Mutating a nanobody against a bacterial cupin protein

The target is a bacterial cupin domain-containing protein. Its binding site spans several strands and neighbouring loops, mixing hydrophobic and charged side chains.

Target sequence: MADARVAPDNTPSMDLRGIPFQPTRHHGVAIHFYYSDRERGHAAVMIKMAPGSSYPRHRHKGAEELLILQGGYRDELGEHRAGEFVRYEDGSTHHPVALPGEDCVFFAIAQEGIELL

Starting nanobody sequence: QVQLQESGGGLVQAGGSLRLSCAASERIDHFYDMGWFRQGPGKEREFAAAIDLINDSTYYADSVKGRFTISRDNDKNTVYLQMNSLKPDDTAVYYCAASDAPYSKGISRRSNYNYWGQGTQVTVSS

In silico complex, binder last:
């Protein structure tokens, strides 16, 4: 995250207030589906994680690609913050935990779903 | 500790109908997919029907399309399988299944589901 030297008029802004997030079974985690093919496991989603919340450890089926729009999370690969694109390869696993501060919001495309561990 | 309990199985004549119920021990809107698999004598457990609990889209094996209908009642935490025009080949133990994973592995795949009921026997006589 750039410090306050970034000019306000040139700073990208994201208005996330209109996204119709629905709560999930996992405390602090909400999701909105833009696209879902339940037969193939292909999905495009926006996910919101409250600070400190986590999603269960899981394995990716096919690639999952995501762009962090707000806040961030930590997993076994390190910390990931707004502006970062992350690609998880088929078969990779992780256990993401949202960083402190603001909600972590990211857009993701999953190719063949995930397997909870 | 999610529990799924099937009911409504039994003996029925060919051409008849049955309605199966699957009651969950917690709110079904906590899951993303629920469905029914069946296992006939000497066969592998195979997909029959499923419902996407977010948008109510329904999915059916080719062998049951047009005869089976899956539905849900959130107030009763229950998913139903209405089975019409039953055939002897429909004889099987029917298992209810649920997934709490937001990304599907494939709604017709057994590996998509991590909660299973004990099964209820459906027998269709000729």
């Amino acid at each position: 995250m750039a410090d306050a030297r970034v000019a306000p008029d040139n700073t990208p802004s994201m208005d996330l207030r209109g996204i119709p997030f629905q709560p999930t079974r996992h405390h602090g985690v909400a999701i909105h589906f833009y696209y879902s093919d339940r037969e193939r496991g292909h999905a495009a989603v926006m996910i919101k994680m409250a600070p400190g919340s986590s999603y269960p450890r899981h394995r990716h089926k096919g690639a999952e690609e995501l762009l962090i729009l707000q806040g961030g999370y930590r997993d076994e690969l390190g910390e990931h913050r707004a502006g970062e694109f992350v690609r998880y390869e088929d078969g990779s696993t992780h256990h993401p935990v949202a960083l402190p501060g603001e909600d972590c919001v990211f857009f993701a495309i999953a190719q063949e779903g995930i397997e909870l561990l | 500790q999610v529990q799924l309990q099937e009911s409504g199985g039994g003996l029925v004549q060919a051409g008849g109908s049955l309605r199966l119920s699957c009651a969950a021990s917690e709110r079904i809107d906590h899951f993303y997919d629920m469905g029914w698999f069946r296992q006939g004598p000497g066969k592998e457990r195979e997909f029959a029907a499923a419902i996407d609990l977010i948008n109510d889209s329904t999915y059916y094996a080719d062998s049951v399309k047009g005869r089976f209908t899956i539905s849900r009642d959130n107030d009763k935490n229950t998913v139903y399988l209405q089975m019409n025009s039953l055939k002897p080949d429909d004889t099987a133990v029917y298992y209810c299944a649920a997934s709490d994973a937001p990304y599907s592995k494939g709604i017709s795949r057994r590996s998509n589901y991590n909660y299973w009921g004990q099964g209820t026997q459906v027998t269709v006589s000729s």

All structures and binding changes here come from computation, and none has been checked by measurement. Numbering runs sequentially along each chain, without an antibody numbering scheme. Every round mutates the current lead, the best binder so far, beginning with the starting nanobody. Residues belong to the binder unless identified as the target's.

1. What is the binding consequence of tryptophan in place of Tyr32, arginine in place of Pro102 and glycine in place of Tyr103? Prediction: reduced binding. In the lead, Tyr32 of the CDR1 loop rests on target Phe33. In CDR3, Pro102 meets target Tyr55, while Tyr103 covers a hydrophobic patch (target Ala43, Val45, Ala110, Gly113 and Ile114) and hydrogen-bonds to target Glu64. The variant cannot be placed reliably, but glycine would presumably leave that patch bare. The lead stands.

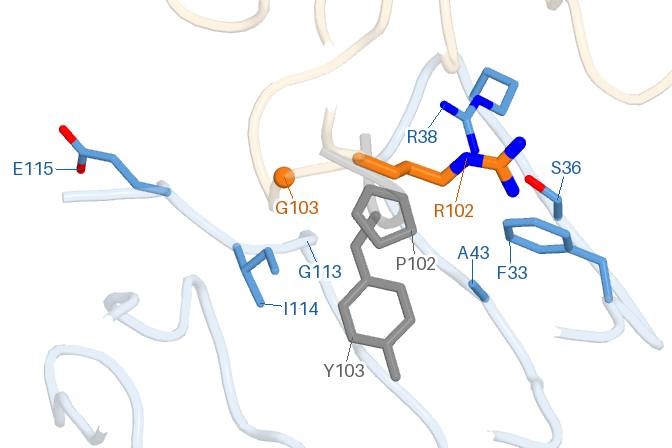
Glycine in place of Tyr103 and arginine in place of Pro102, overlaid on the earlier pose near target Arg38, Ala43 and Ile114, with old side chains gray, new ones orange and target residues blue. Throughout, dashed lines are the polar contacts of just the one model drawn; only those that persist from model to model count as bonds in the text.

2. What happens to binding with phenylalanine in place of His30 and isoleucine in place of both Tyr32 and Pro102? Prediction: it probably stays level. In CDR1, Phe30 extends histidine's contact with target Arg25 to Pro23 and Thr24. Ile102 adds target Ile31 and Ile47 but lacks proline's backbone hydrogen bond to target Arg38, and Ile32 loses target Phe33. Gains and losses may cancel, and the lead is unchanged.

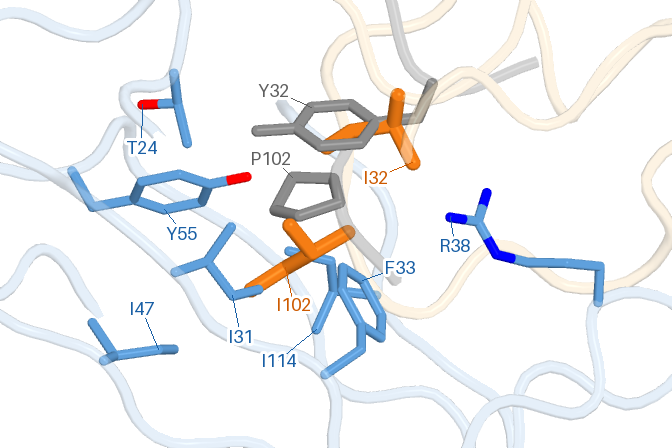
Isoleucine in place of Pro102 and Tyr32, near target Ile31, Phe33 and Tyr55.

3. Does binding rise with threonine in place of Ile28 and phenylalanine in place of His30? Prediction: yes, it rises greatly. Position 28 makes no lasting contact before or after, whereas Phe30 again spreads across target Pro23, Thr24 and Arg25, plausibly burying more nonpolar surface. Tyr32, Ile54 and Ala101 gain contacts with target Arg38, while Glu26 and Asp52 lose salt bridges. Neither mutation is tested alone, and both enter the current lead.

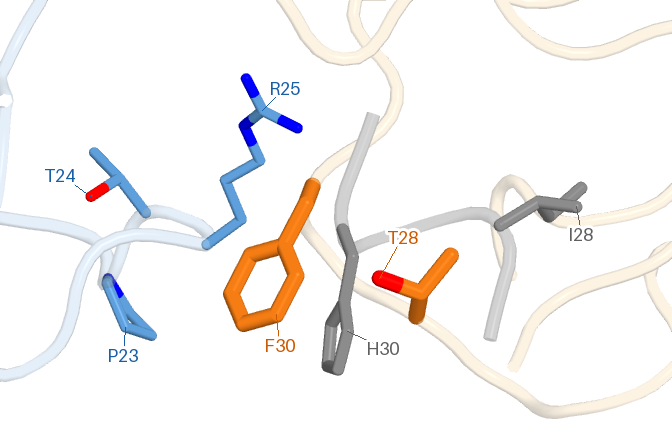
Phenylalanine in place of His30 and threonine in place of Ile28, with target Pro23, Thr24 and Arg25.

4. What is the effect of histidine in place of Phe30 and tryptophan in place of Tyr103? Prediction: greatly reduced binding. His30 gives up the broad loop contact and only grazes target Pro23. Trp103 still covers much of the hydrophobic patch but, lacking tyrosine's hydroxyl, loses the bond to target Glu64. Either loss could contribute, and neither mutation is kept.

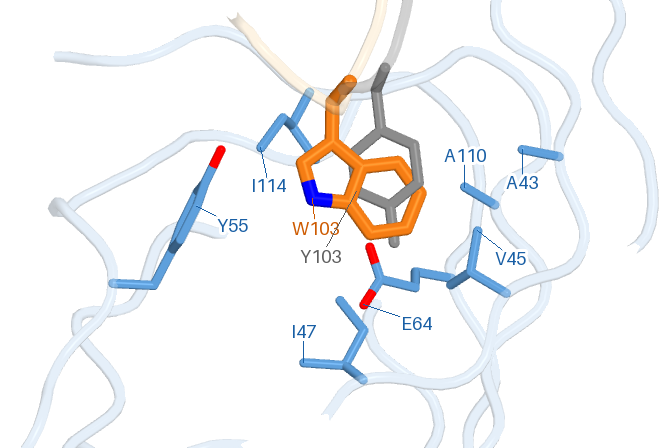
Tryptophan in place of Tyr103, among target Val45, Glu64 and Ile114.

5. What happens when the binder carries asparagine in place of Asp100 and leucine in place of Tyr103? Prediction: binding probably deteriorates sharply. Asp100 in CDR3 forms a salt bridge with target Arg25, which neutral asparagine cannot reproduce. Leucine offers neither tyrosine's ring nor its hydroxyl. These reasons are inferences, since no dependable structure emerges. The lead stays.

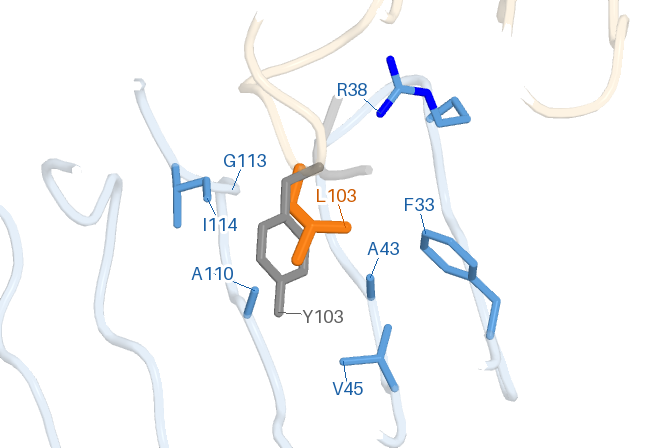
Leucine in place of Tyr103, near target Ala43, Val45 and Ile114.

6. Does binding rise with phenylalanine in place of Tyr32, glutamine in place of Tyr59 and isoleucine in place of Pro102? Prediction: no, it falls. Phe32 adds target Ile31, and Ile102 reaches target Thr24, Ile31 and Tyr55. Position 59 in CDR2 only brushes target Glu39 in either form, while Ile107 trades a backbone bond with target Arg38 for one with Glu39. These contacts do not clearly explain the result, and the variant is dropped.

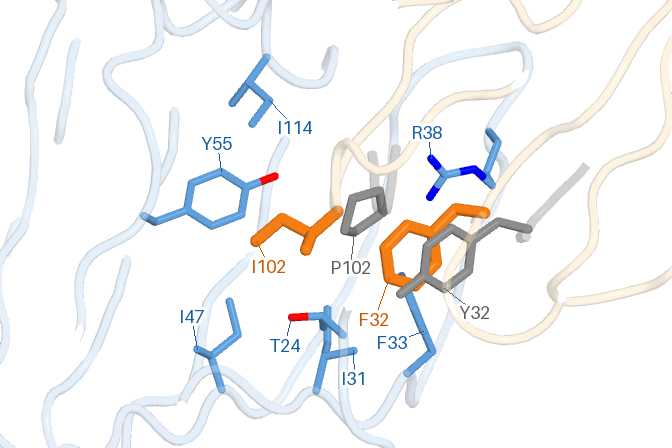
Isoleucine in place of Pro102 and phenylalanine in place of Tyr32, near target Thr24, Ile31 and Phe33.

7. What follows from serine in place of Asp100 and aspartate in place of Ser108? Prediction: greatly reduced binding. Serine removes the charge paired with target Arg25. Ser108 in CDR3 hydrogen-bonds to target Glu39, which an aspartate might repel. The variant's placement is too uncertain to confirm either idea, and the lead holds.

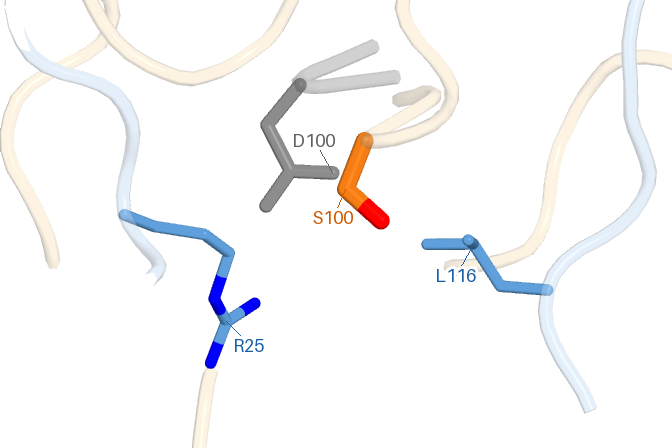
Serine in place of Asp100, with target Arg25 and Leu116.

8. What happens to binding with phenylalanine in place of Tyr32, aspartate in place of Asn55 and isoleucine in place of Pro102? Prediction: it probably improves. Phe32 keeps target Phe33 and exchanges Arg38 for Gln22 and Ile31. Ile102 retains the backbone bond to target Arg38 and lays its hydrophobic side chain against target Thr24, Ile31 and Tyr55. Position 55 in CDR2 still only skims target Ser36. Round 6 shares two of these mutations, so the difference lies in gaining Asp55, keeping Tyr59 or both, though their faint contacts do not show why. All three mutations join the current lead.

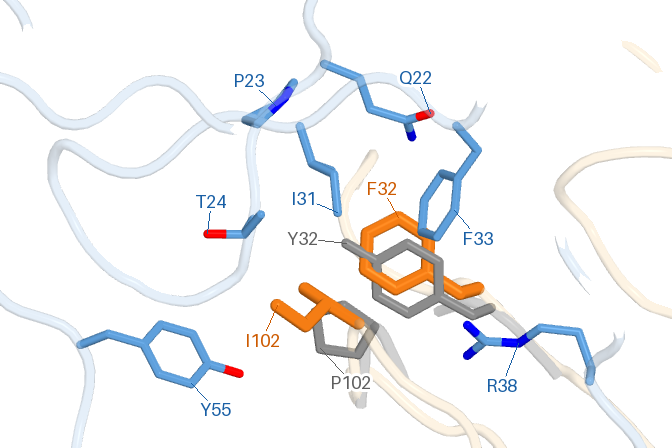
Isoleucine in place of Pro102 and phenylalanine in place of Tyr32, near target Gln22, Ile31 and Tyr55.

9. Does binding rise with tyrosine in place of Phe32, glycine in place of Asp100 and leucine in place of Tyr115? Prediction: no, it falls steeply. Tyrosine adds a hydroxyl beside target Ile31 and Phe33, and glycine removes the salt bridge to target Arg25, which Tyr115 in CDR3 only brushes. The lost charge is a plausible cause, but there is no trustworthy pose to inspect. The lead remains.

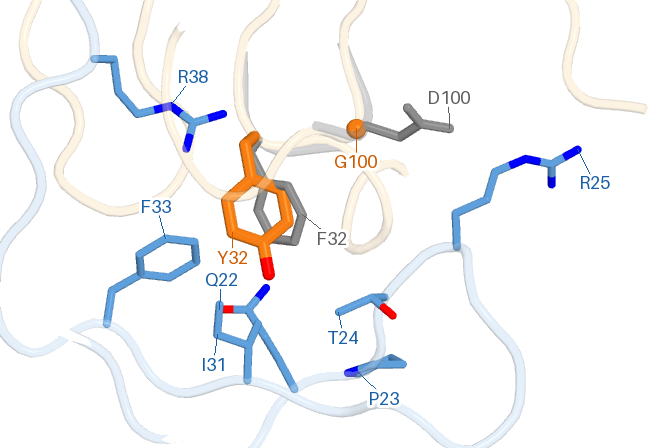
Tyrosine in place of Phe32 and glycine in place of Asp100, overlaid on the earlier pose near target Arg25, Ile31 and Phe33.

10. What is the consequence of glycine in place of Asp52, aspartate in place of Gly106 and leucine in place of Ile107? Prediction: greatly reduced binding. Position 52 in CDR2 largely withdraws from target Arg38. In CDR3, Asp106 loses glycine's light contacts, and Leu107 still meets target Arg38 but loses the backbone bond to it and the contact with target Glu39. This stretch may need glycine's flexibility to follow the target loop. Nothing is carried forward.

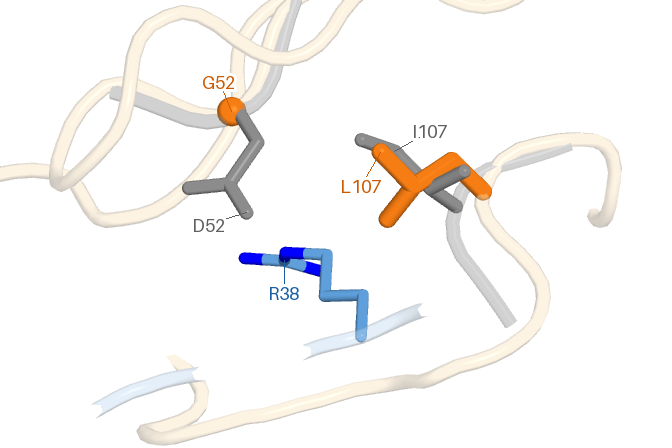
Leucine in place of Ile107 and glycine in place of Asp52 beside target Arg38, with the old binder overlaid on the new pose.

11. What happens with glutamate in place of both Phe32 and Asp33? Prediction: binding probably deteriorates severely. Glu32 would bring charge to the hydrophobic target Ile31 and Phe33, and the longer Glu33 might disturb aspartate's salt bridge with target Arg38. Without a reliable structure, both explanations are tentative. The lead is retained.

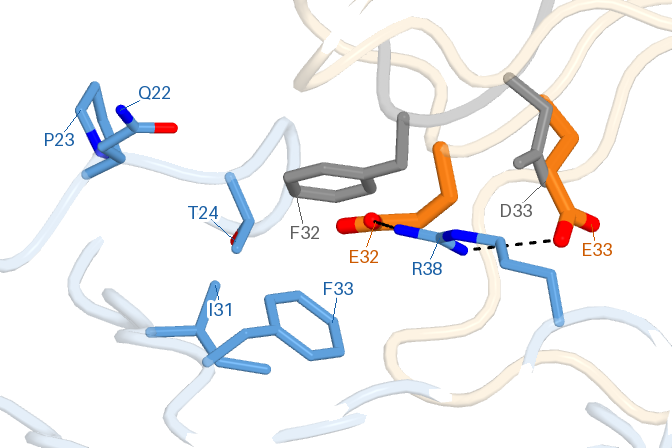
Glutamate in place of Phe32 and Asp33, near target Ile31, Phe33 and Arg38.

12. Does binding rise with isoleucine in place of Phe30 and tryptophan in place of Phe32? Prediction: no, it falls sharply. Ile30 makes a backbone bond with target Arg25 but loses the ring's packing there and on target Thr24. Trp32 keeps target Ile31 and Phe33, yet the binder shifts, and Ile54 and Ala101 lose contacts with target Arg38. The new shapes may fit poorly, and both are discarded.

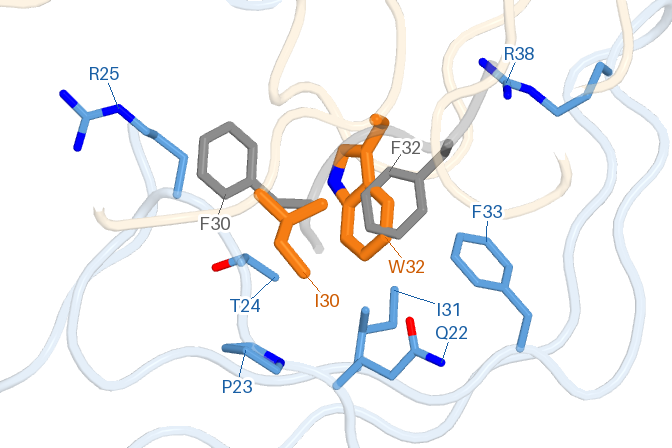
Tryptophan in place of Phe32 and isoleucine in place of Phe30, near target Thr24, Arg25 and Phe33.

13. What is the effect of tyrosine in place of Phe32 and proline in place of Ser108? Prediction: greatly reduced binding. Tyr32 loses target Gln22, and proline, which cannot donate a hydrogen bond, loses serine's link to target Glu39. The binder shifts, again parting Ile54 and Ala101 from target Arg38. Either mutation may be responsible, and the lead stands.

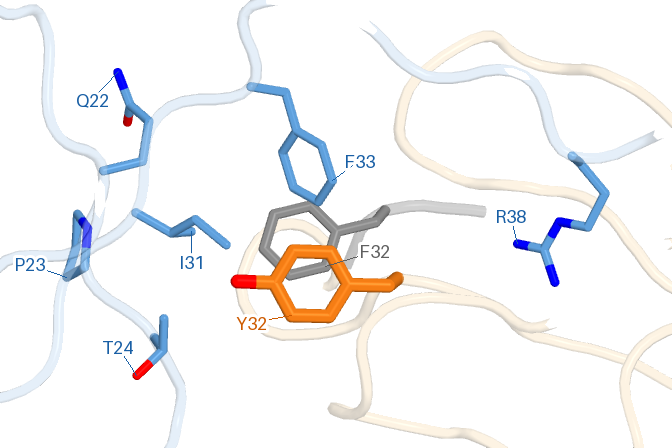
Tyrosine in place of Phe32, near target Gln22, Ile31 and Phe33.

14. What happens when the binder carries serine in place of Asp52 and glycine in place of Ser104? Prediction: binding probably improves. Both positions loosen their contact with target Arg38, and position 104 in CDR3 gives up a hydrogen bond. However, Gly106 gains backbone bonds to target Arg38 and Glu39, and Ile107 gains one to Glu39. Smaller side chains may let CDR3 settle against this loop. The pair enters the current lead.

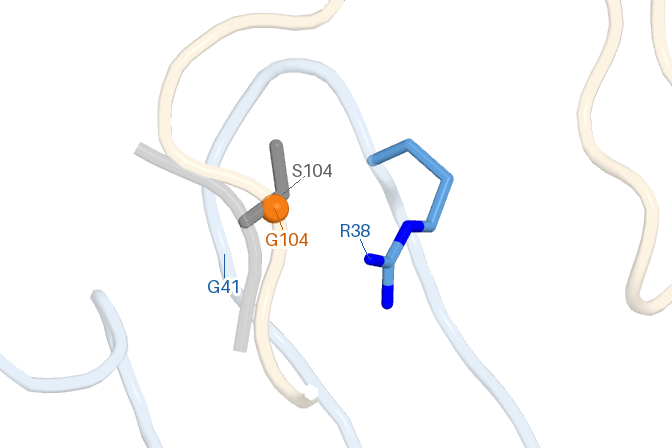
Glycine in place of Ser104, beside target Arg38 and Gly41.

15. Does binding rise with proline in place of Ile102 and tryptophan in place of Tyr103? Prediction: no, it falls. Proline loses target Ile31 and Tyr55, tryptophan again loses the bond to target Glu64, and the new backbone bonds of Gly106 disappear. A larger ring apparently does not offset these losses. The lead is unchanged.

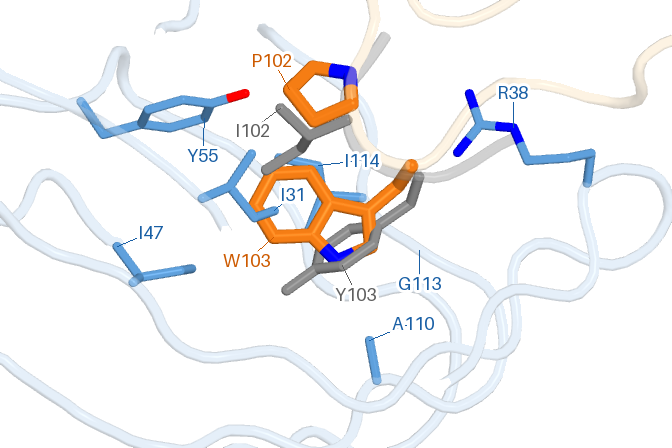
Tryptophan in place of Tyr103 and proline in place of Ile102, near target Ile31, Tyr55 and Ile114.

The best design is that of round 14, predicted to bind far better than the start. It carries Thr28, Phe30, Phe32, Ser52, Asp55, Ile102 and Gly104.

Final sequence: QVQLQESGGGLVQAGGSLRLSCAASERTDFFFDMGWFRQGPGKEREFAAAISLIDDSTYYADSVKGRFTISRDNDKNTVYLQMNSLKPDDTAVYYCAASDAIYGKGISRRSNYNYWGQGTQVTVSS

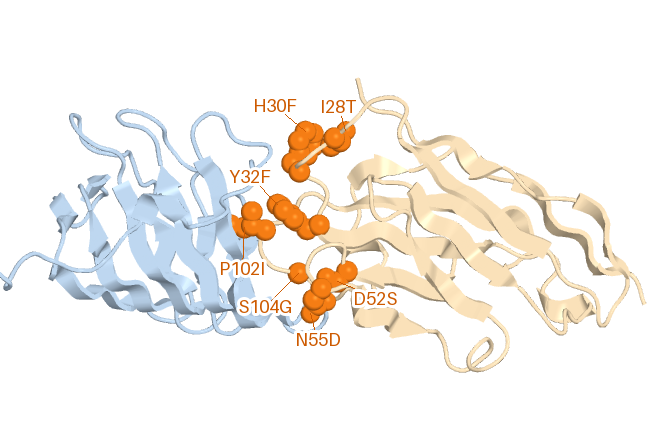
The final complex, with the target pale blue, the binder pale orange and side chains that differ from the start as orange spheres.

For this target, the predictions favor hydrophobic side chains of suitable size: Phe30 on target Thr24 and Arg25, Phe32 and Ile102 around target Ile31, and Ile54 on target Phe33. Tyrosine suits position 103, covering the hydrophobic patch while bonding to target Glu64. The favored designs keep Asp100 opposite target Arg25 and Asp33 opposite target Arg38. Along target Arg38 and Glu39, they combine small residues at 52, 104 and 106 with hydrogen bonds from the CDR3 backbone and Ser108.

The predictions disfavor variants that remove the charge at 100, replace Phe30 or Tyr103, put charge or extra bulk at 32, or alter positions 106 to 108. Because the mutations come in groups, each single-position preference remains an inference.